Engineer: Which surface of the target does the binder cover?

Analyst: A patch of helices and loops on a bacterial DNA-binding transcriptional activator of copper-responsive genes, with basic side chains among tyrosines. All structures and effects here are predictions, and none rests on a binding measurement.

Engineer: The target sequence is MNISKVSKLTGVTSKTIRYYESIGLMPEPARAENGYRDYCDQDVEILRFIQSARKMGFPLKDVGNLLALWNDKNRASRDVRELAKRHIDEIESRIQELEDIRNTLKNLVDCCQGDDRPDCPILNSFAKESDCGCTE

The starting minibinder is GSSEEELMRILEELADEYFAARREVIAEADEEDREAAIDEAEDRLIARYIAFFEEQGIDDWEFERFFEMIDAMIEEFMRRQ

Backbone model:
């Protein structure tokens, strides 16, 4: 099947499929006699695996490691577990960063009067390292 | 800000080049060779996007999002033709 059909079956854009091939995440497909890409059912399965791991937030490097483990009949479940635990740690770090951003913005909003005046602590915070101008 | 505006401008230029190249391929290729010729043109486009994204320091988390944006821009260009 051609790349357009695979893209429709998987929901992965054809450009993303080509990107995965170019970085070696996915093997290059067979070529038809006229040189176009000819994908098989195994290629669709690999793409669905990649898509599922990406939806879980795994970086592409770790998706490559997961694919290698998936294809390894002698894999140890501890290797998969370790990779998942490291990813959980990355997610927890991102949650903390987002919480800090949320709290900073909440404080700036609480200091902003929301009126017609041009003075806005939100914009001042972006322009320079200034304190909230709010004095209540 | 201005860095994001420059990125969008470059992505639009690359989308324009893609559309022009695709139009030429469709016009010049025999029907049986057309899919392979389009395939080749898209490979060159993707290589240029990857090189540009790496030069800009864009995280691999963003590449898929930018490819979706590029597809949307190309579909808009195709619709307007």
């Amino acid at each position: 099947m051609n790349i357009s059909k695979v893209s429709k079956l998987t929901g992965v854009t054809s450009k993303t499929i080509r990107y995965y091939e170019s970085i070696g995440l996915m093997p290059e497909p067979a070529r038809a006699e006229n040189g176009y890409r000819d994908y098989c059912d195994q290629d669709v399965e690999i793409l669905r695996f990649i898509q599922s791991a990406r939806k879980m937030g795994f970086p592409l490097k770790d998706v490559g490691n997961l694919l290698a483990l998936w294809n390894d009949k002698n894999r140890a479940s501890r290797d998969v577990r370790e990779l998942a635990k490291r990813h959980i740690d990355e997610i927890e770090s991102r949650i903390q960063e987002l919480e800090d951003i949320r709290n900073t913005l909440k404080n700036l909003v609480d200091c902003c009067q929301g009126d017609d005046r041009p003075d806005c602590p939100i914009l001042n915070s972006f322009a320079k390292e200034s304190d909230c101008g709010c004095t209540e | 800000g201005s860095s994001e505006e420059e990125l969008m401008r470059i992505l639009e230029e690359l989308a324009d080049e893609y559309f022009a190249a695709r139009r030429e391929v469709i016009a010049e290729a025999d029907e049986e060779d057309r899919e392979a010729a389009i395939d080749e043109a898209e490979d060159r486009l993707i290589a240029r996007y990857i090189a540009f994204f790496e030069e800009q320091g864009i995280d691999d988390w963003e590449f898929e999002r930018f490819f979706e944006m590029i597809d949307a821009m190309i579909e808009e260009f195709m619709r307007r033709q």

Each step is compared with the reference, the best design so far. What does I50W do to the binder?

Analyst: Ile50, in binder helix 2, rests against target Tyr19. The calculation is indifferent to the edit. Tryptophan also reaches target Ile23, but contacts elsewhere on helix 2 lapse, perhaps offsetting that gain.

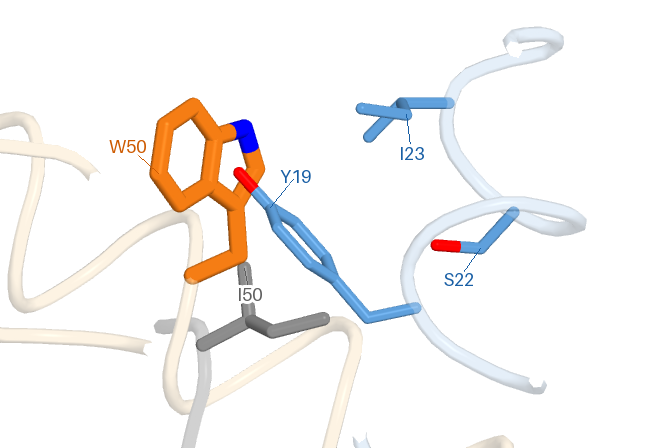
I50W beside target Tyr19, Ser22 and Ile23, with the old side chain gray, the new one orange and target residues blue. Dashes in these pictures mark polar contacts in a single prediction; only those that persist from model to model count as bonds in the text.

Engineer: What about I50V with W61F?

Analyst: Ile50 touches target Tyr19, while Trp61, in helix 3, covers target Arg54, Gly57, Phe58 and Pro59. The pair is favored by the calculation and becomes the reference. Val50 meets target Tyr19 and Ile23, but Phe61 holds no steady contact in this model. The contacts don't explain the gain, and neither edit can take sole credit.

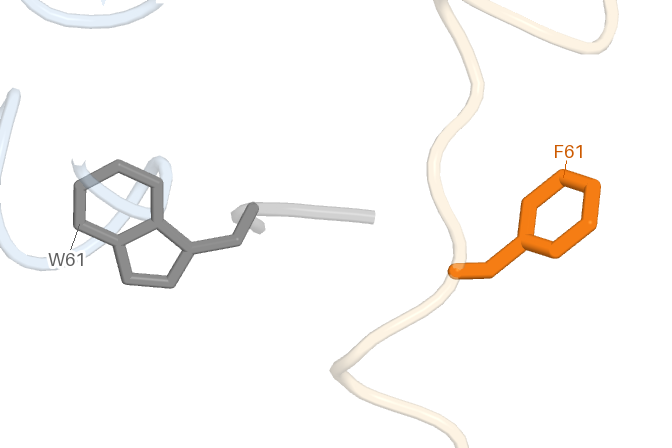
W61F, with the old binder laid onto the new pose and no target residue close enough to draw.

Engineer: And I46V?

Analyst: Ile46, in helix 2, lies against target Arg18 and Tyr19. The calculation favors valine, which is carried forward. It keeps both partners and adds target Lys15, which binder Tyr49 now touches too. The smaller side chain may let the helix settle closer.

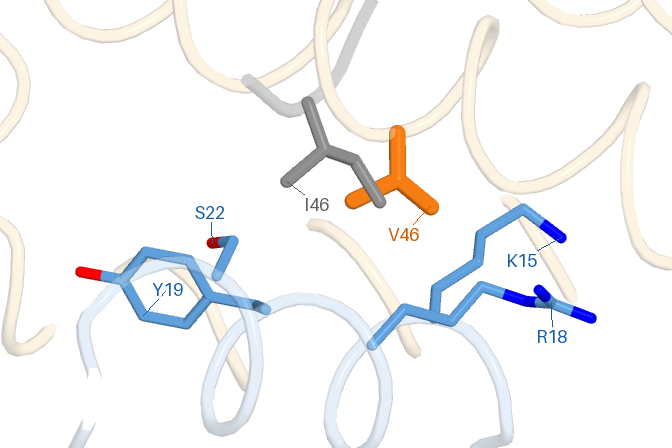
I46V with target Lys15, Arg18, Tyr19 and Ser22.

Engineer: How do A36V, D39E and E64F fare together?

Analyst: Binder Ala36 touches target Tyr36, and Asp39 pairs with target Arg18, Arg31 and Arg37. Binder Glu64 hydrogen-bonds to target Tyr20 and forms a salt bridge with Arg54. The combination is strongly disfavored, and the binder has no reliable placement. Losing Glu64's charge or lengthening Asp39 could disturb those pairings, but the edits can't be separated.

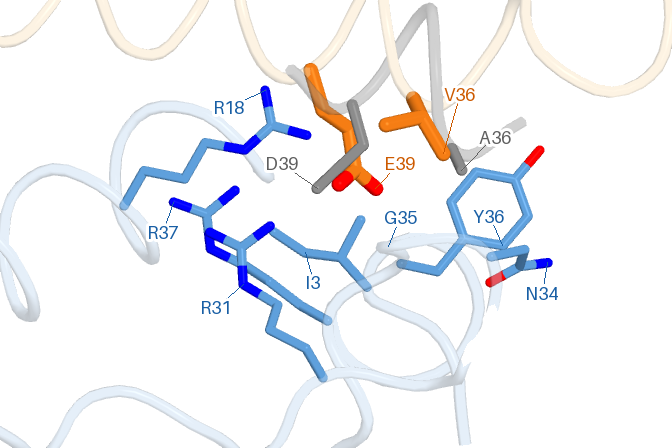
D39E and A36V near target Arg18, Arg31, Tyr36 and Arg37.

Engineer: What happens with E68A?

Analyst: Glu68, in helix 3, only grazes target Thr13. The edit is neither favored nor disfavored, so the reference stands. Alanine grazes the same residue, suggesting that this peripheral acid contributes little.

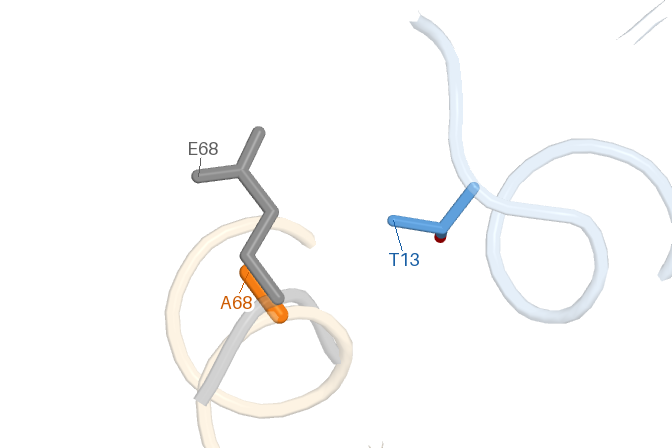
E68A beside target Thr13.

Engineer: Suppose helix 2 takes E32H and E42R.

Analyst: Glu32 brushes target Asn34, and Glu42 forms a salt bridge with target Arg18. The calculation heavily disfavors the pair and gives no dependable arrangement of the chains. Arginine facing arginine would plausibly repel, though the histidine may contribute.

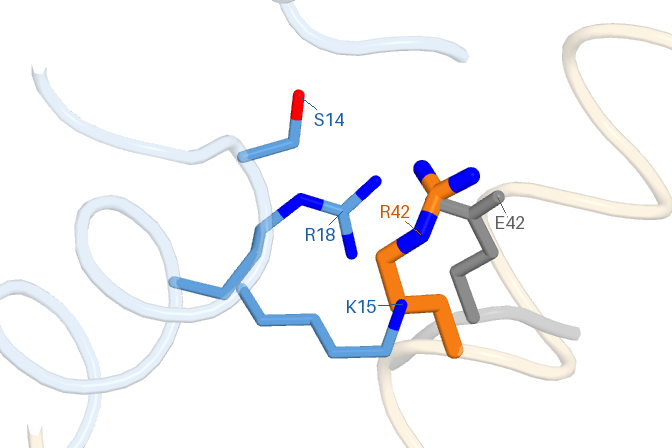
E42R with target Ser14, Lys15 and Arg18.

Engineer: And D60S with D71F, in helix 3?

Analyst: Binder Asp60 sits against target Leu60, while Asp71 touches target Thr13 and pairs with Lys15. This step is disfavored by a wide margin, with the binder's position uncertain. Phenylalanine cannot replace the salt bridge to the lysine, but either lost acid could matter.

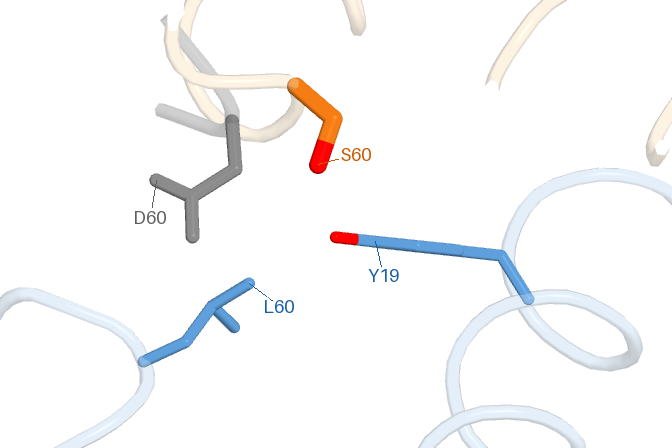
D60S near target Tyr19 and Leu60, with the variant laid onto the earlier design's pose.

Engineer: What comes of S2K with F63L?

Analyst: Ser2, in helix 1, has no lasting target contact, and Phe63, in helix 3, leans on target Tyr19. The calculation rates the pair about level with the reference, which stays. Lys2 makes no steady contact either, and Leu63 still meets the tyrosine, so an aromatic ring seems optional there.

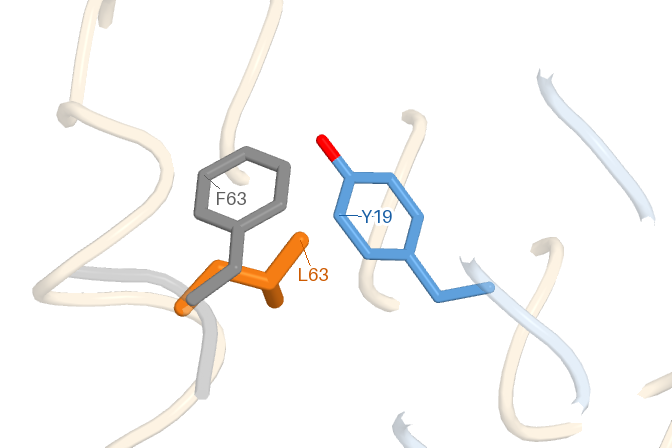
F63L beside target Tyr19.

Engineer: How about A36V with F67N?

Analyst: Binder Ala36 touches target Tyr36, and Phe67, in helix 3, spans target Lys15, Thr16 and Tyr19. The pair is sharply disfavored, and no trustworthy pose emerges. Small, polar asparagine probably cannot replace the ring's broad nonpolar face, although Val36 may also hurt.

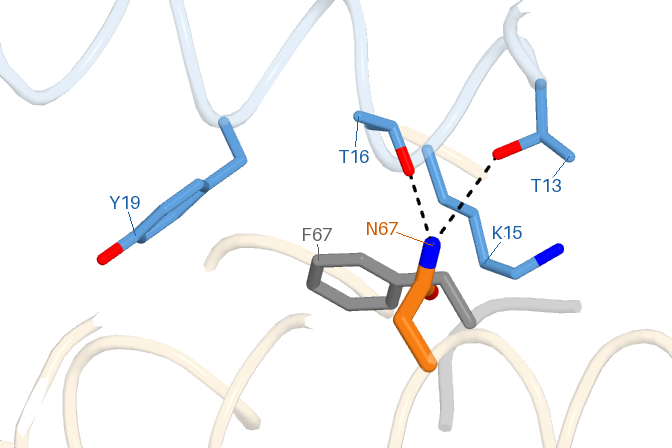
F67N with target Thr13, Lys15, Thr16 and Tyr19.

Engineer: What does D43E do?

Analyst: Asp43, in helix 2, bridges target Arg18 and Arg37. The calculation disfavors the edit. Glutamate keeps Arg37 but trades Arg18 for Arg31, and binder Asp39 loses its backbone hydrogen bond to target Arg18. With the charge unchanged, the extra length probably misplaces the carboxylate.

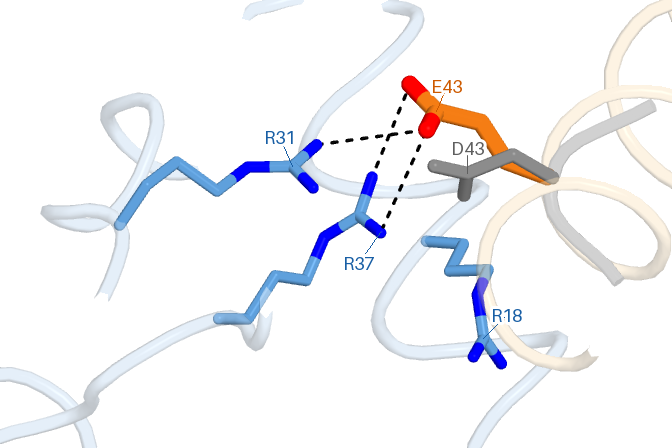
D43E among target Arg18, Arg31 and Arg37.

Engineer: And E64R?

Analyst: Binder Glu64 lies against target Tyr20, hydrogen-bonds to it and pairs with Arg54. Arginine is strongly disfavored, leaving the binding mode unresolved. The likely cause is that an attraction to target Arg54 turns into a repulsion.

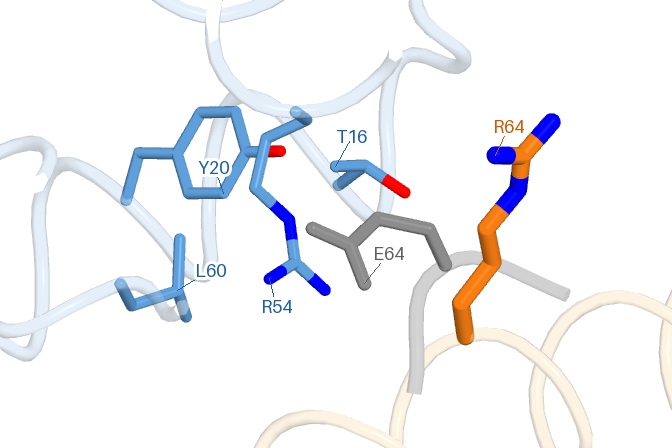
E64R with target Thr16, Tyr20, Arg54 and Leu60.

Engineer: What about F61L with F63L?

Analyst: In the current reference, binder Phe61 does touch target Arg54 and Gly57, with a backbone hydrogen bond to Arg54. Phe63 meets target Tyr19. The pair is disfavored by the calculation. Leu63 keeps its partner, whereas Leu61 only skims the arginine. Since F63L was tolerated alongside S2K, losing the ring at 61 is the likelier cause.

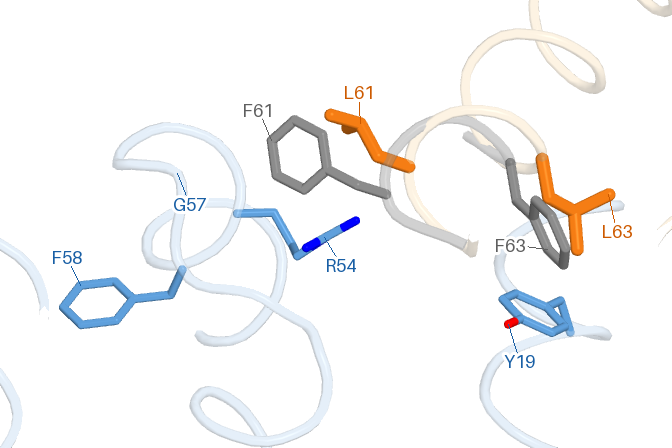
F61L and F63L with target Tyr19, Arg54, Gly57 and Phe58.

Engineer: What if E64R comes with I74L?

Analyst: Binder Glu64 holds target Tyr20 and Arg54, while Ile74, in helix 3, just reaches target Lys15. The calculation weighs heavily against the pair and cannot place the binder with confidence. E64R does that alone, so this says little about Leu74.

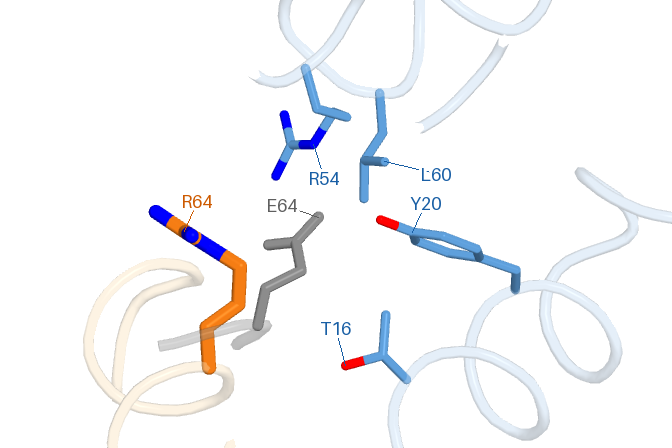
E64R near target Tyr20 and Arg54, with the variant laid onto the earlier design's pose.

Engineer: How do E42A and F67L fare?

Analyst: Binder Glu42 pairs with target Arg18, and Phe67 covers target Lys15, Thr16 and Tyr19. Together the edits are greatly disfavored. Ala42 still touches the arginine but has no charge to offer, and Leu67 loses target Thr16. Both losses may count.

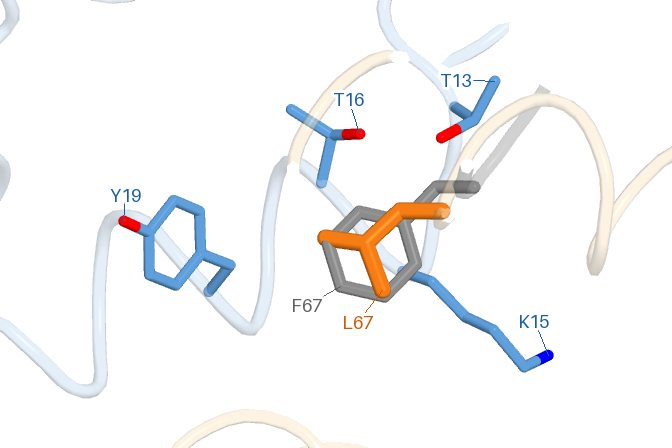
F67L with target Thr13, Lys15, Thr16 and Tyr19.

Engineer: And Y18R with D60N?

Analyst: Binder Tyr18, in helix 1, is in marginal contact with target Lys15, and binder Asp60 touches target Leu60. The calculation strongly disfavors this step. The new arginine puts positive charge near the lysine, and Asn60 keeps no steady contact. Both edits make the binder more positive, which probably suits this basic surface poorly.

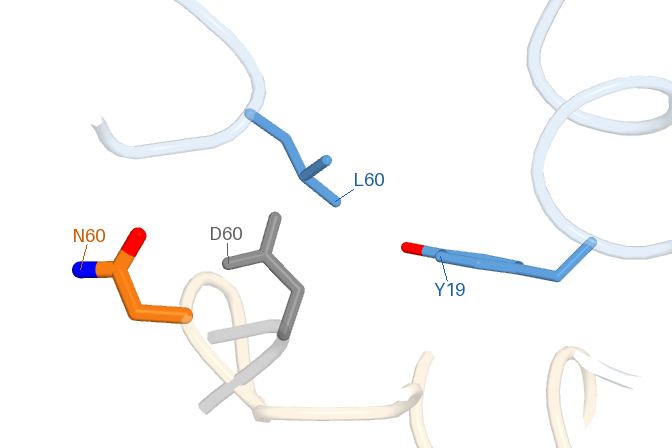
D60N near target Tyr19 and Leu60.

Engineer: What does E42M do?

Analyst: Binder Glu42 both lies along target Arg18 and pairs with its charge. Methionine is disfavored. It preserves the contact without the salt bridge, suggesting that the acid matters, consistent with the steps containing alanine or arginine here.

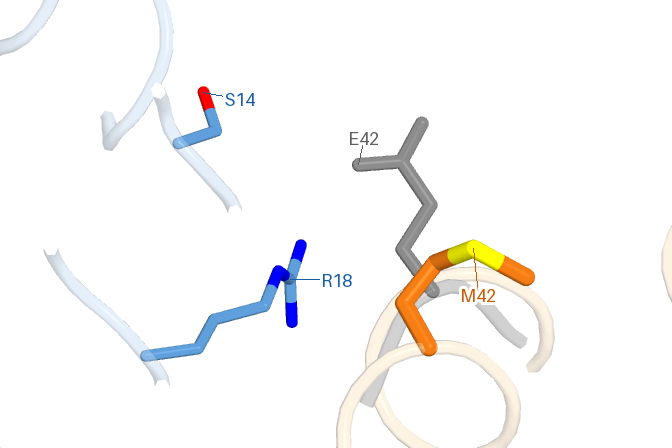
E42M beside target Ser14 and Arg18.

Engineer: What about A36H, A47L and F63L together?

Analyst: Binder Ala36 touches target Tyr36, Ala47 in helix 2 has no stable partner, and Phe63 rests on target Tyr19. The trio is strongly favored by the calculation and becomes the reference. His36 makes a backbone hydrogen bond with target Tyr36, Leu47 grazes target Ser22, and Leu63 retains target Tyr19. Binder Tyr18 now lies against target Lys15, though binder Arg22 brings a like charge near it. The new bond and a slight resettling may help, but no edit is isolated.

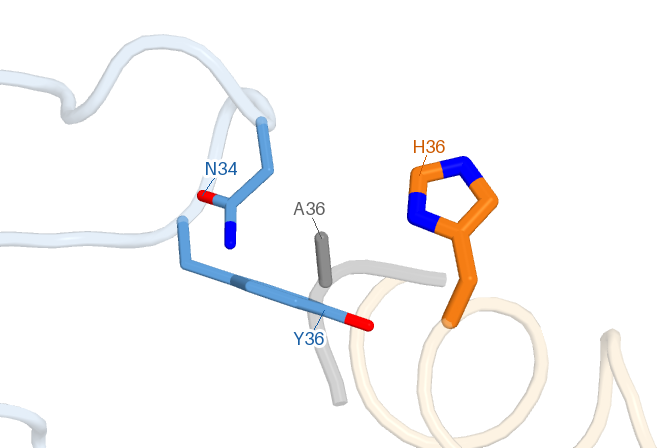
A36H with target Asn34 and Tyr36.

Engineer: And F67L by itself?

Analyst: Binder Phe67 now sits against target Lys15 and Tyr19. The calculation disfavors leucine by a large margin. It touches the same residues, but binder His36 loses its hydrogen bond and binder Tyr18 leaves target Lys15. The contacts only partly explain so large a drop. The flat ring may seat the binder better, which also fits the step containing asparagine.

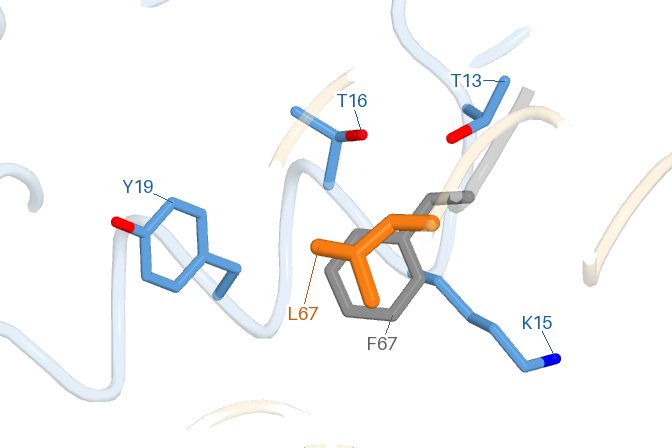
F67L alone, with target Thr13, Lys15, Thr16 and Tyr19.

Engineer: Which design is best overall?

Analyst: The one carrying A36H, I46V, A47L, I50V, W61F and F63L. It is strongly favored over the start, and its interface is predicted with confidence.

Its sequence is GSSEEELMRILEELADEYFAARREVIAEADEEDREHAIDEAEDRLVLRYVAFFEEQGIDDFELERFFEMIDAMIEEFMRRQ

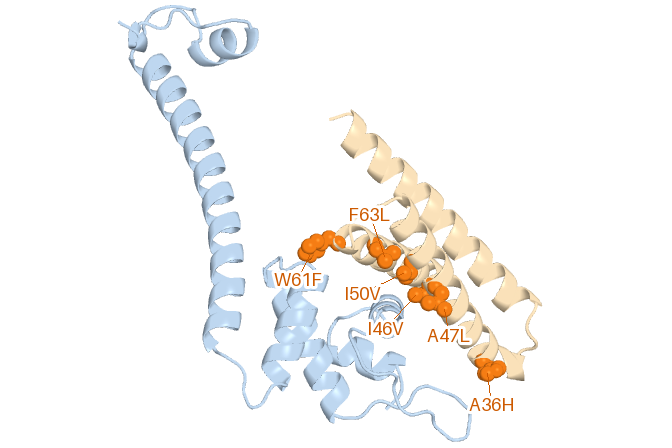
The final complex, with the target pale blue, the binder pale orange and side chains that differ from the start as orange spheres.

Engineer: So what does this target want from a binder?

Analyst: The predictions favor well-placed acids around a nonpolar center. On binder helix 2, Asp39, Glu42 and Asp43 meet target Lys15, Arg18 and Arg37, with the shorter acid preferred at 43. On helix 3, Glu64 engages target Tyr20 and Arg54. Binder Asp60 and Asp71 pair with target Arg54 and Lys15 respectively, though the evidence for them and for Asp39 comes only from combined edits.

Around target Lys15 and Tyr19, the predictions favor compact valine at binder position 46 and phenylalanine at 67, while 50 and 63 accept several hydrophobic side chains. A ring at 61 appears to suit the target's Gly57 to Pro59 loop. Binder His36 and Leu47 are supported only as part of their trio.

For predicted binding, avoid reversing or removing the charge of the paired acids, lengthening Asp43 or shrinking Phe67.